Mutational analysis of a nanobody designed against 5-formyltetrahydrofolate cyclo-ligase

The starting design was a 125-residue nanobody (VHH), modelled against 5-formyltetrahydrofolate cyclo-ligase from Bacillaceae. Its CDR1 and CDR2 sat against a helical stretch near the target's N terminus, while CDR3 reached from that stretch across a group of neighbouring loops. Nothing was measured in the laboratory: every structure and every effect was a computational prediction.

Target sequence: MVTKRDIRDEVSGKLESMSDEEWRGWSKEIAKHLISSSLWKRAEVLALTISRGKEVDTYFLIETAWKQGKKVVVPRTNFKNREMAFYELTSFDQLEDGPYNLKEPNLRRCSAIDPKKIELVIVPGLAFDKNGSRLGFGGGFYDRFLPQTKAQRIALAFPCQIVPLVPTEPHDCLIDHIINPDGFLS

Starting design: EVQLVESGGGVVQPGRSLRLSCAASGFTFSKRDMHWVRQAPGKGLEWIGNIKVDGSTDYNPSLKSLVTISRDDSTNTLYLQMNSLRAEDTAIYYCARFYASMLPFLEELRRYGSWGKGTLVTVSS

The predicted pose of the binder on its target:
């Protein structure tokens, strides 16, 4: 039986060995599919992460949302209590650097948002399956957050992040839609 | 079967330099990003930095001027060069393999990532 550790090891290696050209090209195709979707077009309040490393690039998505007059909210985490809150971001200058290459909203410059106002959330993860199961990076932050909102839950995934089956646990939240470079998965 | 073995630790005087090594086996070293992490006495884990598959590096901003990470893919060896050592650099130094997006969960990664046993560096006069 394939374990979470097996999936983490395999997918992490494939992400790390991805070329910058593949990363950029696939991120661009994923962004095109999302931006052209009715889910994106209808949403006025979007929750996105600030991507880093070989994660699907979100910077272009954030800039596009701003150009379209949409509100972008981004997470800040409290690792002590494993909670996170979302804050409106109107400029990348409102981000501050952390010791792990984290970019987080500066609390003196950003206002928190009521989770119930979020209409679309980009949910990060290491791997996903076609049933909407997600293997996260650890900590369970999104599984604790997602029940607080009725937002559509979208995962952005490179081909290597789609696996046959993600082992799940009772509190794991499902993803509504998964987008890869070829489009939305059924 | 993944093994990471650190070496080069010991007692060193303040102001001196030290180079640590990590021998890797059981995986394709050249296809994985690698990290250095340390733990000072009575403190939590502190990420030092990484070196990626393409040779580029990221460092903890508080340590950036003091350390250099390099790799030799032909010998499957990761290196940490530390300069101008201070008493506060006394710590166990670990070589680790994990995906960078998991960095905020460093204590949890100790359970699930691939880590060496560490090498002790003591900076003492």
């Amino acid at each position: 039986m394939v374990t979470k550790r097996d999936i983490r090891d395999e997918v992490s290696g494939k992400l790390e060995s991805m070329s910058d050209e593949e990363w950029r090209g696939w991120s661009k195709e994923i962004a095109k599919h999302l931006i052209s979707s009715s889910l994106w077009k209808r949403a006025e309040v979007l929750a996105l992460t600030i991507s880093r490393g070989k994660e699907v690039d979100t910077y272009f998505l954030i800039e596009t949302a701003w150009k379209q007059g949409k509100k972008v909210v981004v997470p800040r985490t409290n690792f002590k209590n494993r909670e996170m809150a979302f804050y409106e971001l109107t400029s990348f200058d409102q981000l501050e650097d952390g010791p792990y290459n984290l970019k987080e909203p500066n609390l003196r410059r950003c206002s928190a948002i009521d989770p119930k106002k979020i209409e679309l959330v980009i949910v990060p993860g290491l791997a996903f399956d076609k049933n909407g199961s997600r293997l996260g990076f650890g900590g369970g932050f999104y599984d604790r957050f997602l029940p607080q909102t009725k937002a559509q839950r979208i995962a952005l995934a490179f081909p290597c992040q789609i696996v046959p089956l993600v082992p799940t646990e009772p509190h794991d939240c499902l993803i509504d839609h998964i987008i890869n470079p070829d489009g939305f998965l059924s | 079967e993944v093994q990471l073995v650190e070496s080069g630790g010991g007692v060193v005087q303040p102001g001196r330099s030290l180079r640590l090594s990590c021998a890797a086996s059981g995986f394709t070293f050249s296809k994985r990003d690698m990290h250095w992490v340390r733990q000072a006495p009575g403190k939590g884990l502190e990420w030092i930095g990484n070196i990626k598959v393409d040779g580029s590096t990221d460092y903890n901003p508080s340590l950036k001027s003091l350390v250099t990470i390099s790799r030799d893919d032909s010998t499957n060896t990761l290196y940490l060069q530390m300069n101008s050592l201070r008493a506060e650099d006394t710590a166990i130094y670990y070589c680790a393999r994990f995906y960078a997006s998991m960095l905020p969960f460093l204590e949890e990664l100790r359970r699930y990532g691939s880590w060496g046993k560490g090498t002790l560096v003591t900076v003492s006069s």

Residues are numbered sequentially along each chain, without an antibody scheme. Binder residues R32, D33, V53 and Y99 gathered around E16 on the target helix, and binder R97 formed a salt bridge with target D9. Further along CDR3, M102, L103, P104 and F105 covered a largely hydrophobic surface that included target F79, Y100, L102, F137 and F141. Each round introduced one mutation into the running best, which was initially the starting design.

Round 1 tested S101G, at a CDR3 serine that hydrogen-bonded to target E55 and rested against F137. In predicted binding, the variant roughly matched the running best, and it was not kept. The glycine only grazed target R52 and F137, while binder Y112 exchanged its backbone hydrogen bond to target R5 for contact with R8. The serine's hydrogen bond therefore seemed to contribute little net benefit, as often happens when water can satisfy the same groups.

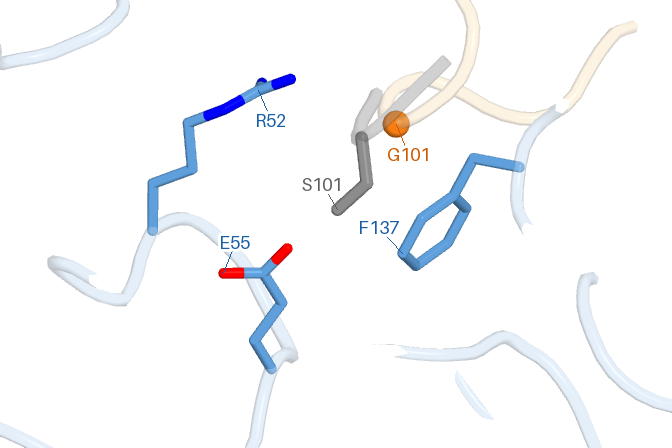
S101G beside target R52, E55 and F137, with the old side chain in gray, the new in orange and the target residues in blue. The close-ups each come from a single predicted structure, whose polar contacts are dashed; only those that persist from model to model count as bonds in the text.

Round 2 introduced P104D, replacing a CDR3 proline that lay against target F79 and L102. The expected affinity was severely compromised, and the proline stayed. The variant could not be placed on the target with confidence, so its contacts were unknown. A carboxylate is costly to bury beside hydrophobic side chains, and removing the proline ring may also have loosened the loop.

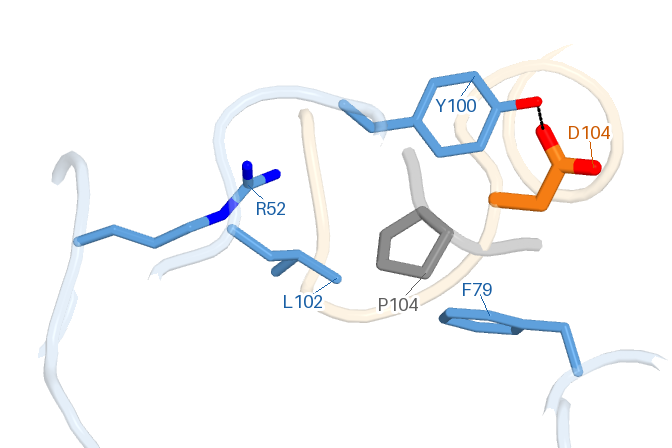
P104D with target R52, F79, Y100 and L102.

In round 3, F105L altered the adjacent phenylalanine, which contacted target F79, F137, G138, G139 and F141. The mutant's modelled binding was essentially preserved, leaving the running best unchanged. Leucine reached all of those partners except F137. Elsewhere, binder M102 lost target R8, and binder Y112 gave up its hydrogen bond to R5 while meeting R8 and G138. A sizeable aliphatic side chain could apparently stand in for the aromatic ring.

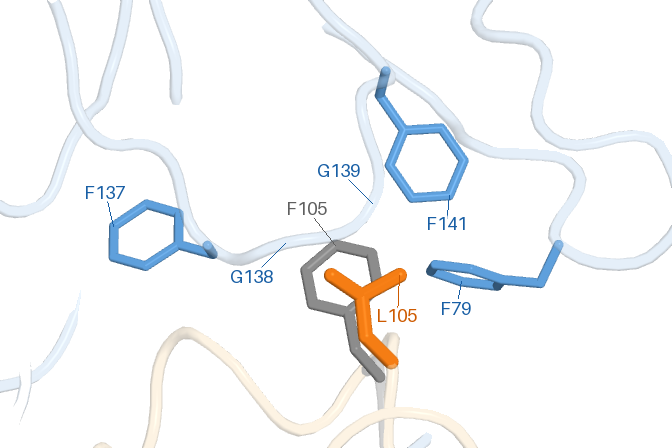
F105L among target F79, F137, G138, G139 and F141.

Round 4 returned, with S101T, to the serine that touched target E55 and F137. Computationally, this binder compared very unfavourably with the running best and was discarded. No reliable binding geometry emerged. Because glycine had been tolerated, a lost hydrogen bond was an unlikely explanation. More plausibly, the branched side chain of threonine crowded the site or disturbed the local backbone.

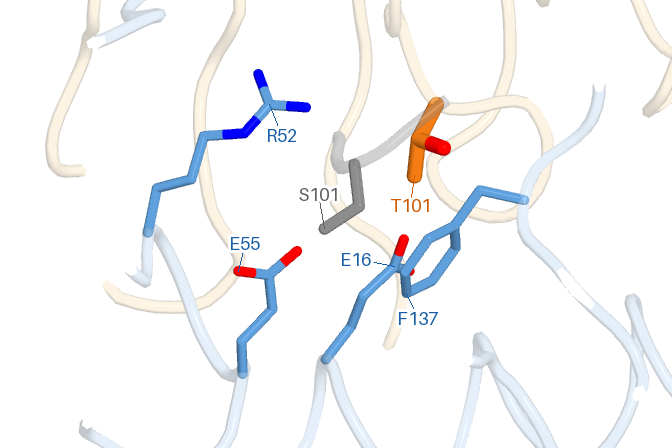
S101T, superposed on the earlier design's pose, with target E16, R52, E55 and F137.

Round 5 examined G113E, at a CDR3 glycine that made only marginal contact with target R5. The variant was predicted to outperform the running best and took its place. The new glutamate lay close to target D9, a like charge, so the contacts did not explain the gain. One possibility was a longer-range attraction to R5 and R8 on the same target helix.

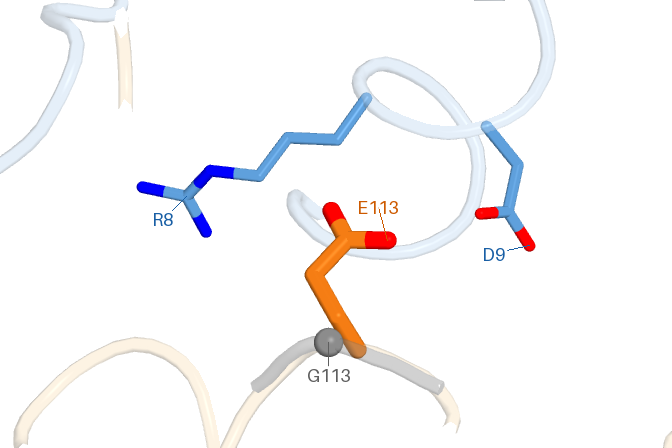
G113E near target R8 and D9.

In round 6, V53K was added to the G113E design, replacing a CDR2 valine that leaned on target E16. The mutation sharply reduced the predicted affinity and was not carried forward. Although a lysine might have been expected to pair with the glutamate, the complex could not be modelled with confidence. The longer, charged side chain may have fitted poorly among the binder residues already surrounding E16, or been repelled by nearby target K54.

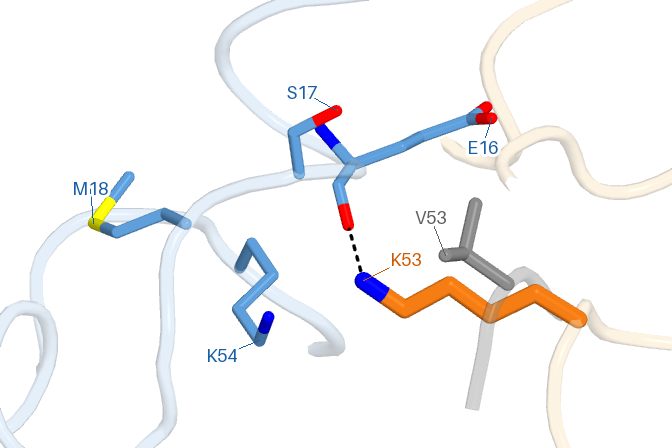
V53K with target E16, S17, M18 and K54.

Round 7 tested Y112D, at a CDR3 tyrosine whose backbone hydrogen-bonded to target R5. The mutant's computed binding was enhanced, and Y112D/G113E became the running best. Aspartate kept the same backbone bond, and no new contact accounted for the improvement. A smaller, more polar side chain may simply have suited the charged surroundings of target R5 and R8 better than an aromatic ring.

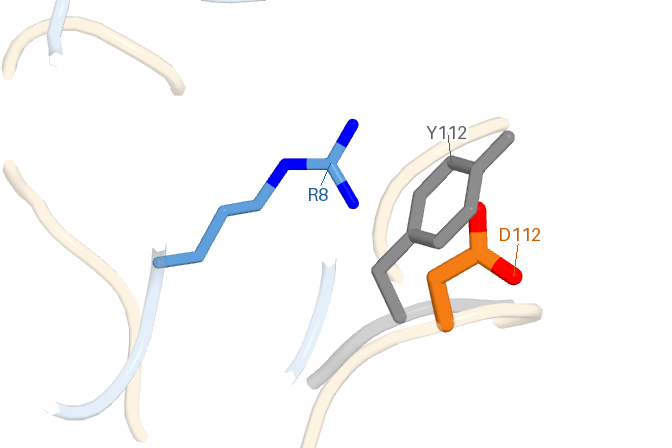
Y112D beside target R8.

Round 8 introduced L103P, at a CDR3 leucine that rested on target Y100. In the calculations, the resulting binder fared far worse than the running best, so the leucine was retained. Its position on the target was left uncertain. Proline probably removed useful hydrophobic contact, and placing it directly before binder P104 may have forced the loop into an unsuitable shape.

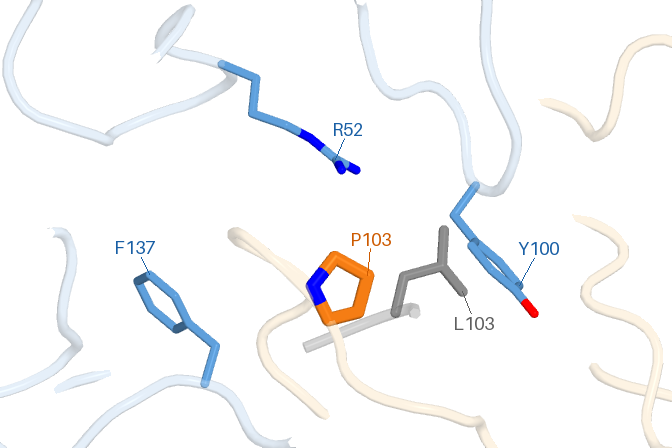
L103P, superposed on the earlier design's pose, with target R52, Y100 and F137.

Round 9 applied V53K to the Y112D/G113E design, again replacing the valine next to target E16. The variant was predicted to underperform the running best by a wide margin and was dropped. As before, no dependable pose was obtained. The same result in two backgrounds suggested a local problem in CDR2 that the change at binder position 112 did not relieve.

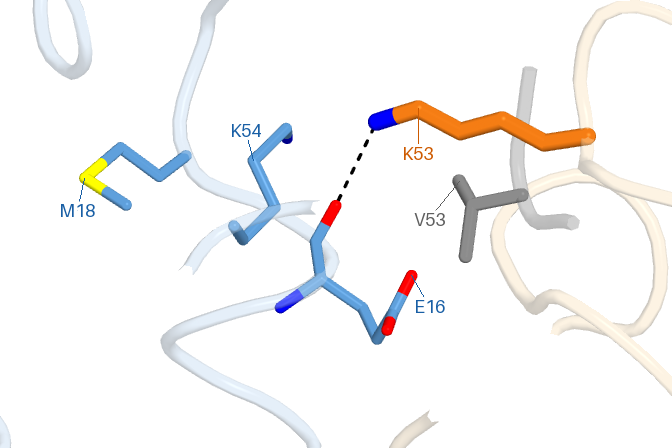
V53K with target E16, M18 and K54.

In round 10, Y99F removed the hydroxyl from a CDR3 tyrosine that contacted target S12, L15, E16, L126 and F137. Introduced into the binder, it greatly improved the predicted affinity, making Y99F/Y112D/G113E the running best. Phenylalanine lost S12, gained target K54 and kept the other partners, while binder E113 acquired a salt bridge with target R8. The hydroxyl may have been costly to bury near L15, L126 and F137 without a hydrogen-bonding partner, although the new salt bridge could also have contributed.

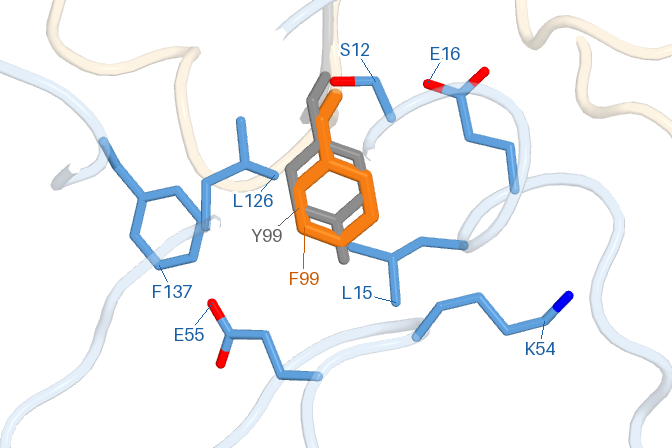
Y99F among target S12, L15, E16, K54, E55, L126 and F137.

Round 11 examined R32F, at a CDR1 arginine that lay along target S12, G13 and E16 and formed a salt bridge with that glutamate. Modelled binding was greatly diminished, and the mutation was rejected. Phenylalanine touched only G13; in addition, binder V53 lost target E16 and binder P104 lost target L102. Bulk alone apparently could not replace the reach and positive charge of arginine.

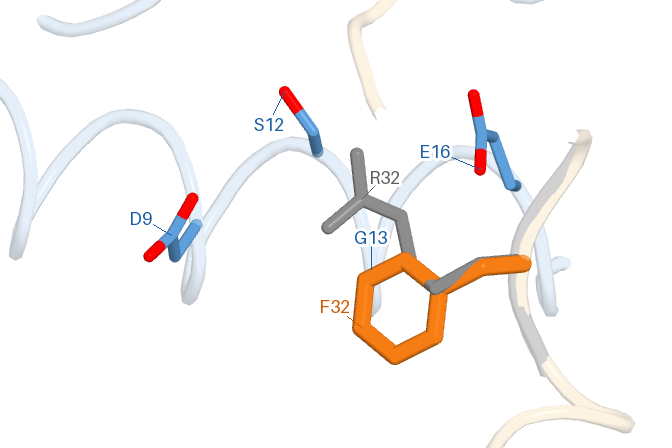
R32F with target D9, S12, G13 and E16.

Round 12 tested D112E, lengthening a binder aspartate that by this stage formed a salt bridge with target R8. Computationally, the variant bound comparably to the running best, which remained in place. Glutamate maintained the salt bridge, and binder L109 also came into contact with R8. The flexible arginine could presumably accommodate either length of acidic side chain.

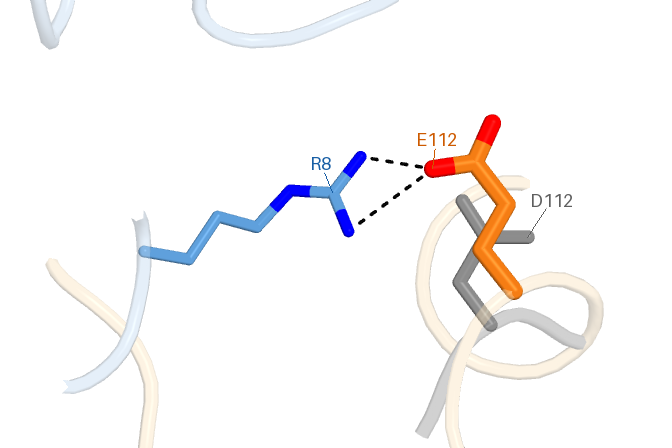
D112E beside target R8.

In round 13, R32S put a small polar residue in place of the arginine that spanned target S12, G13 and E16. The variant fell far below the running best in predicted binding and was set aside. Serine scarcely reached E16. New contacts arose from binder K31 to target S17, from binder R97 to the backbone of target D9, and from binder E113 to target R5, but they did not compensate. Together with R32F, this pointed to the arginine's salt bridge and its packing along the helix as the likely requirements.

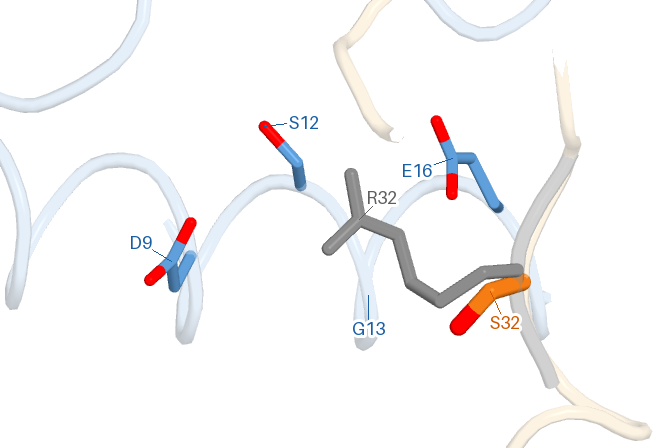
R32S with target D9, S12, G13 and E16.

Round 14 introduced Y59F, at a CDR2 tyrosine with no consistent target contact. The expected affinity was about the same, and the tyrosine was kept. Phenylalanine merely brushed target N101. The chemical change that had helped at binder position 99 thus did little here, probably because this residue lay at the margin of the interface.

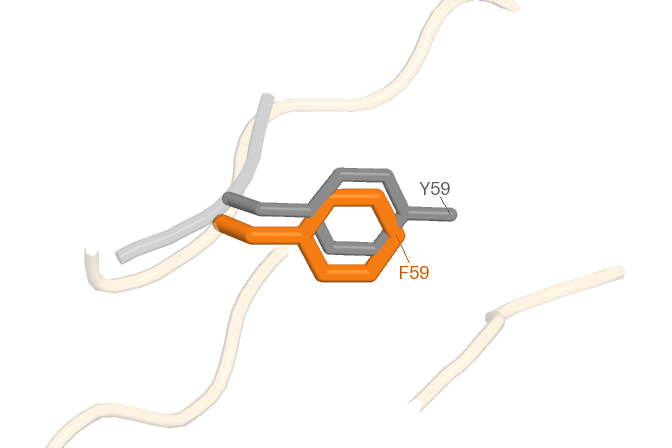
Y59F, with no target residue close enough to be drawn.

Round 15 examined D112Q, substituting a neutral amide for the aspartate paired with target R8. The mutant's computed binding was essentially preserved, and the running best did not change. Glutamine formed a hydrogen bond to R8 in place of the salt bridge. Since aspartate, glutamate and glutamine performed alike, polarity seemed sufficient at this position, at least with the acidic E113 next to it.

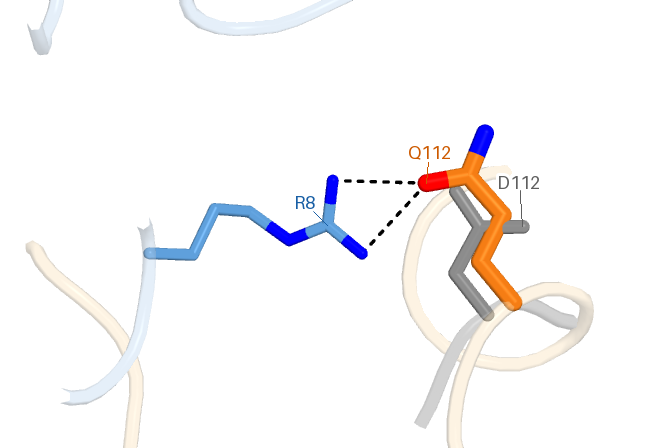
D112Q beside target R8.

The best design overall was Y99F/Y112D/G113E, which was predicted to bind far better than the starting design. In its confidently modelled interface, binder D112 and E113 both formed salt bridges with target R8, and binder S114 hydrogen-bonded to target R5.

Final design: EVQLVESGGGVVQPGRSLRLSCAASGFTFSKRDMHWVRQAPGKGLEWIGNIKVDGSTDYNPSLKSLVTISRDDSTNTLYLQMNSLRAEDTAIYYCARFFASMLPFLEELRRDESWGKGTLVTVSS

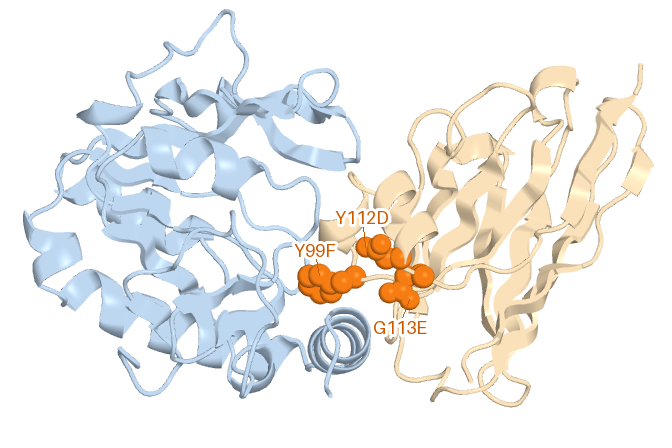
The whole final complex, with the target in pale blue, the binder in pale orange and the side chains of Y99F/Y112D/G113E as orange spheres.

Taken together, the predictions favoured a binder that complemented the charges of the target helix and covered the adjoining hydrophobic surface. Along the helix, this meant arginine at binder position 32 facing target E16, valine at 53, glutamate over glycine at 113, and an acidic or amide side chain at 112 facing target R8. The salt bridge from binder R97 to target D9 was present at both start and finish, but its importance was not tested.

On the hydrophobic surface, the predictions favoured phenylalanine over tyrosine at binder position 99, against target L15, L126 and F137. They also favoured serine or glycine at 101, leucine and proline at 103 and 104 against target Y100, F79 and L102, and either phenylalanine or leucine at 105. The changes to avoid, each with a large predicted cost, were phenylalanine or serine at 32, lysine at 53, threonine at 101, proline at 103 and aspartate at 104.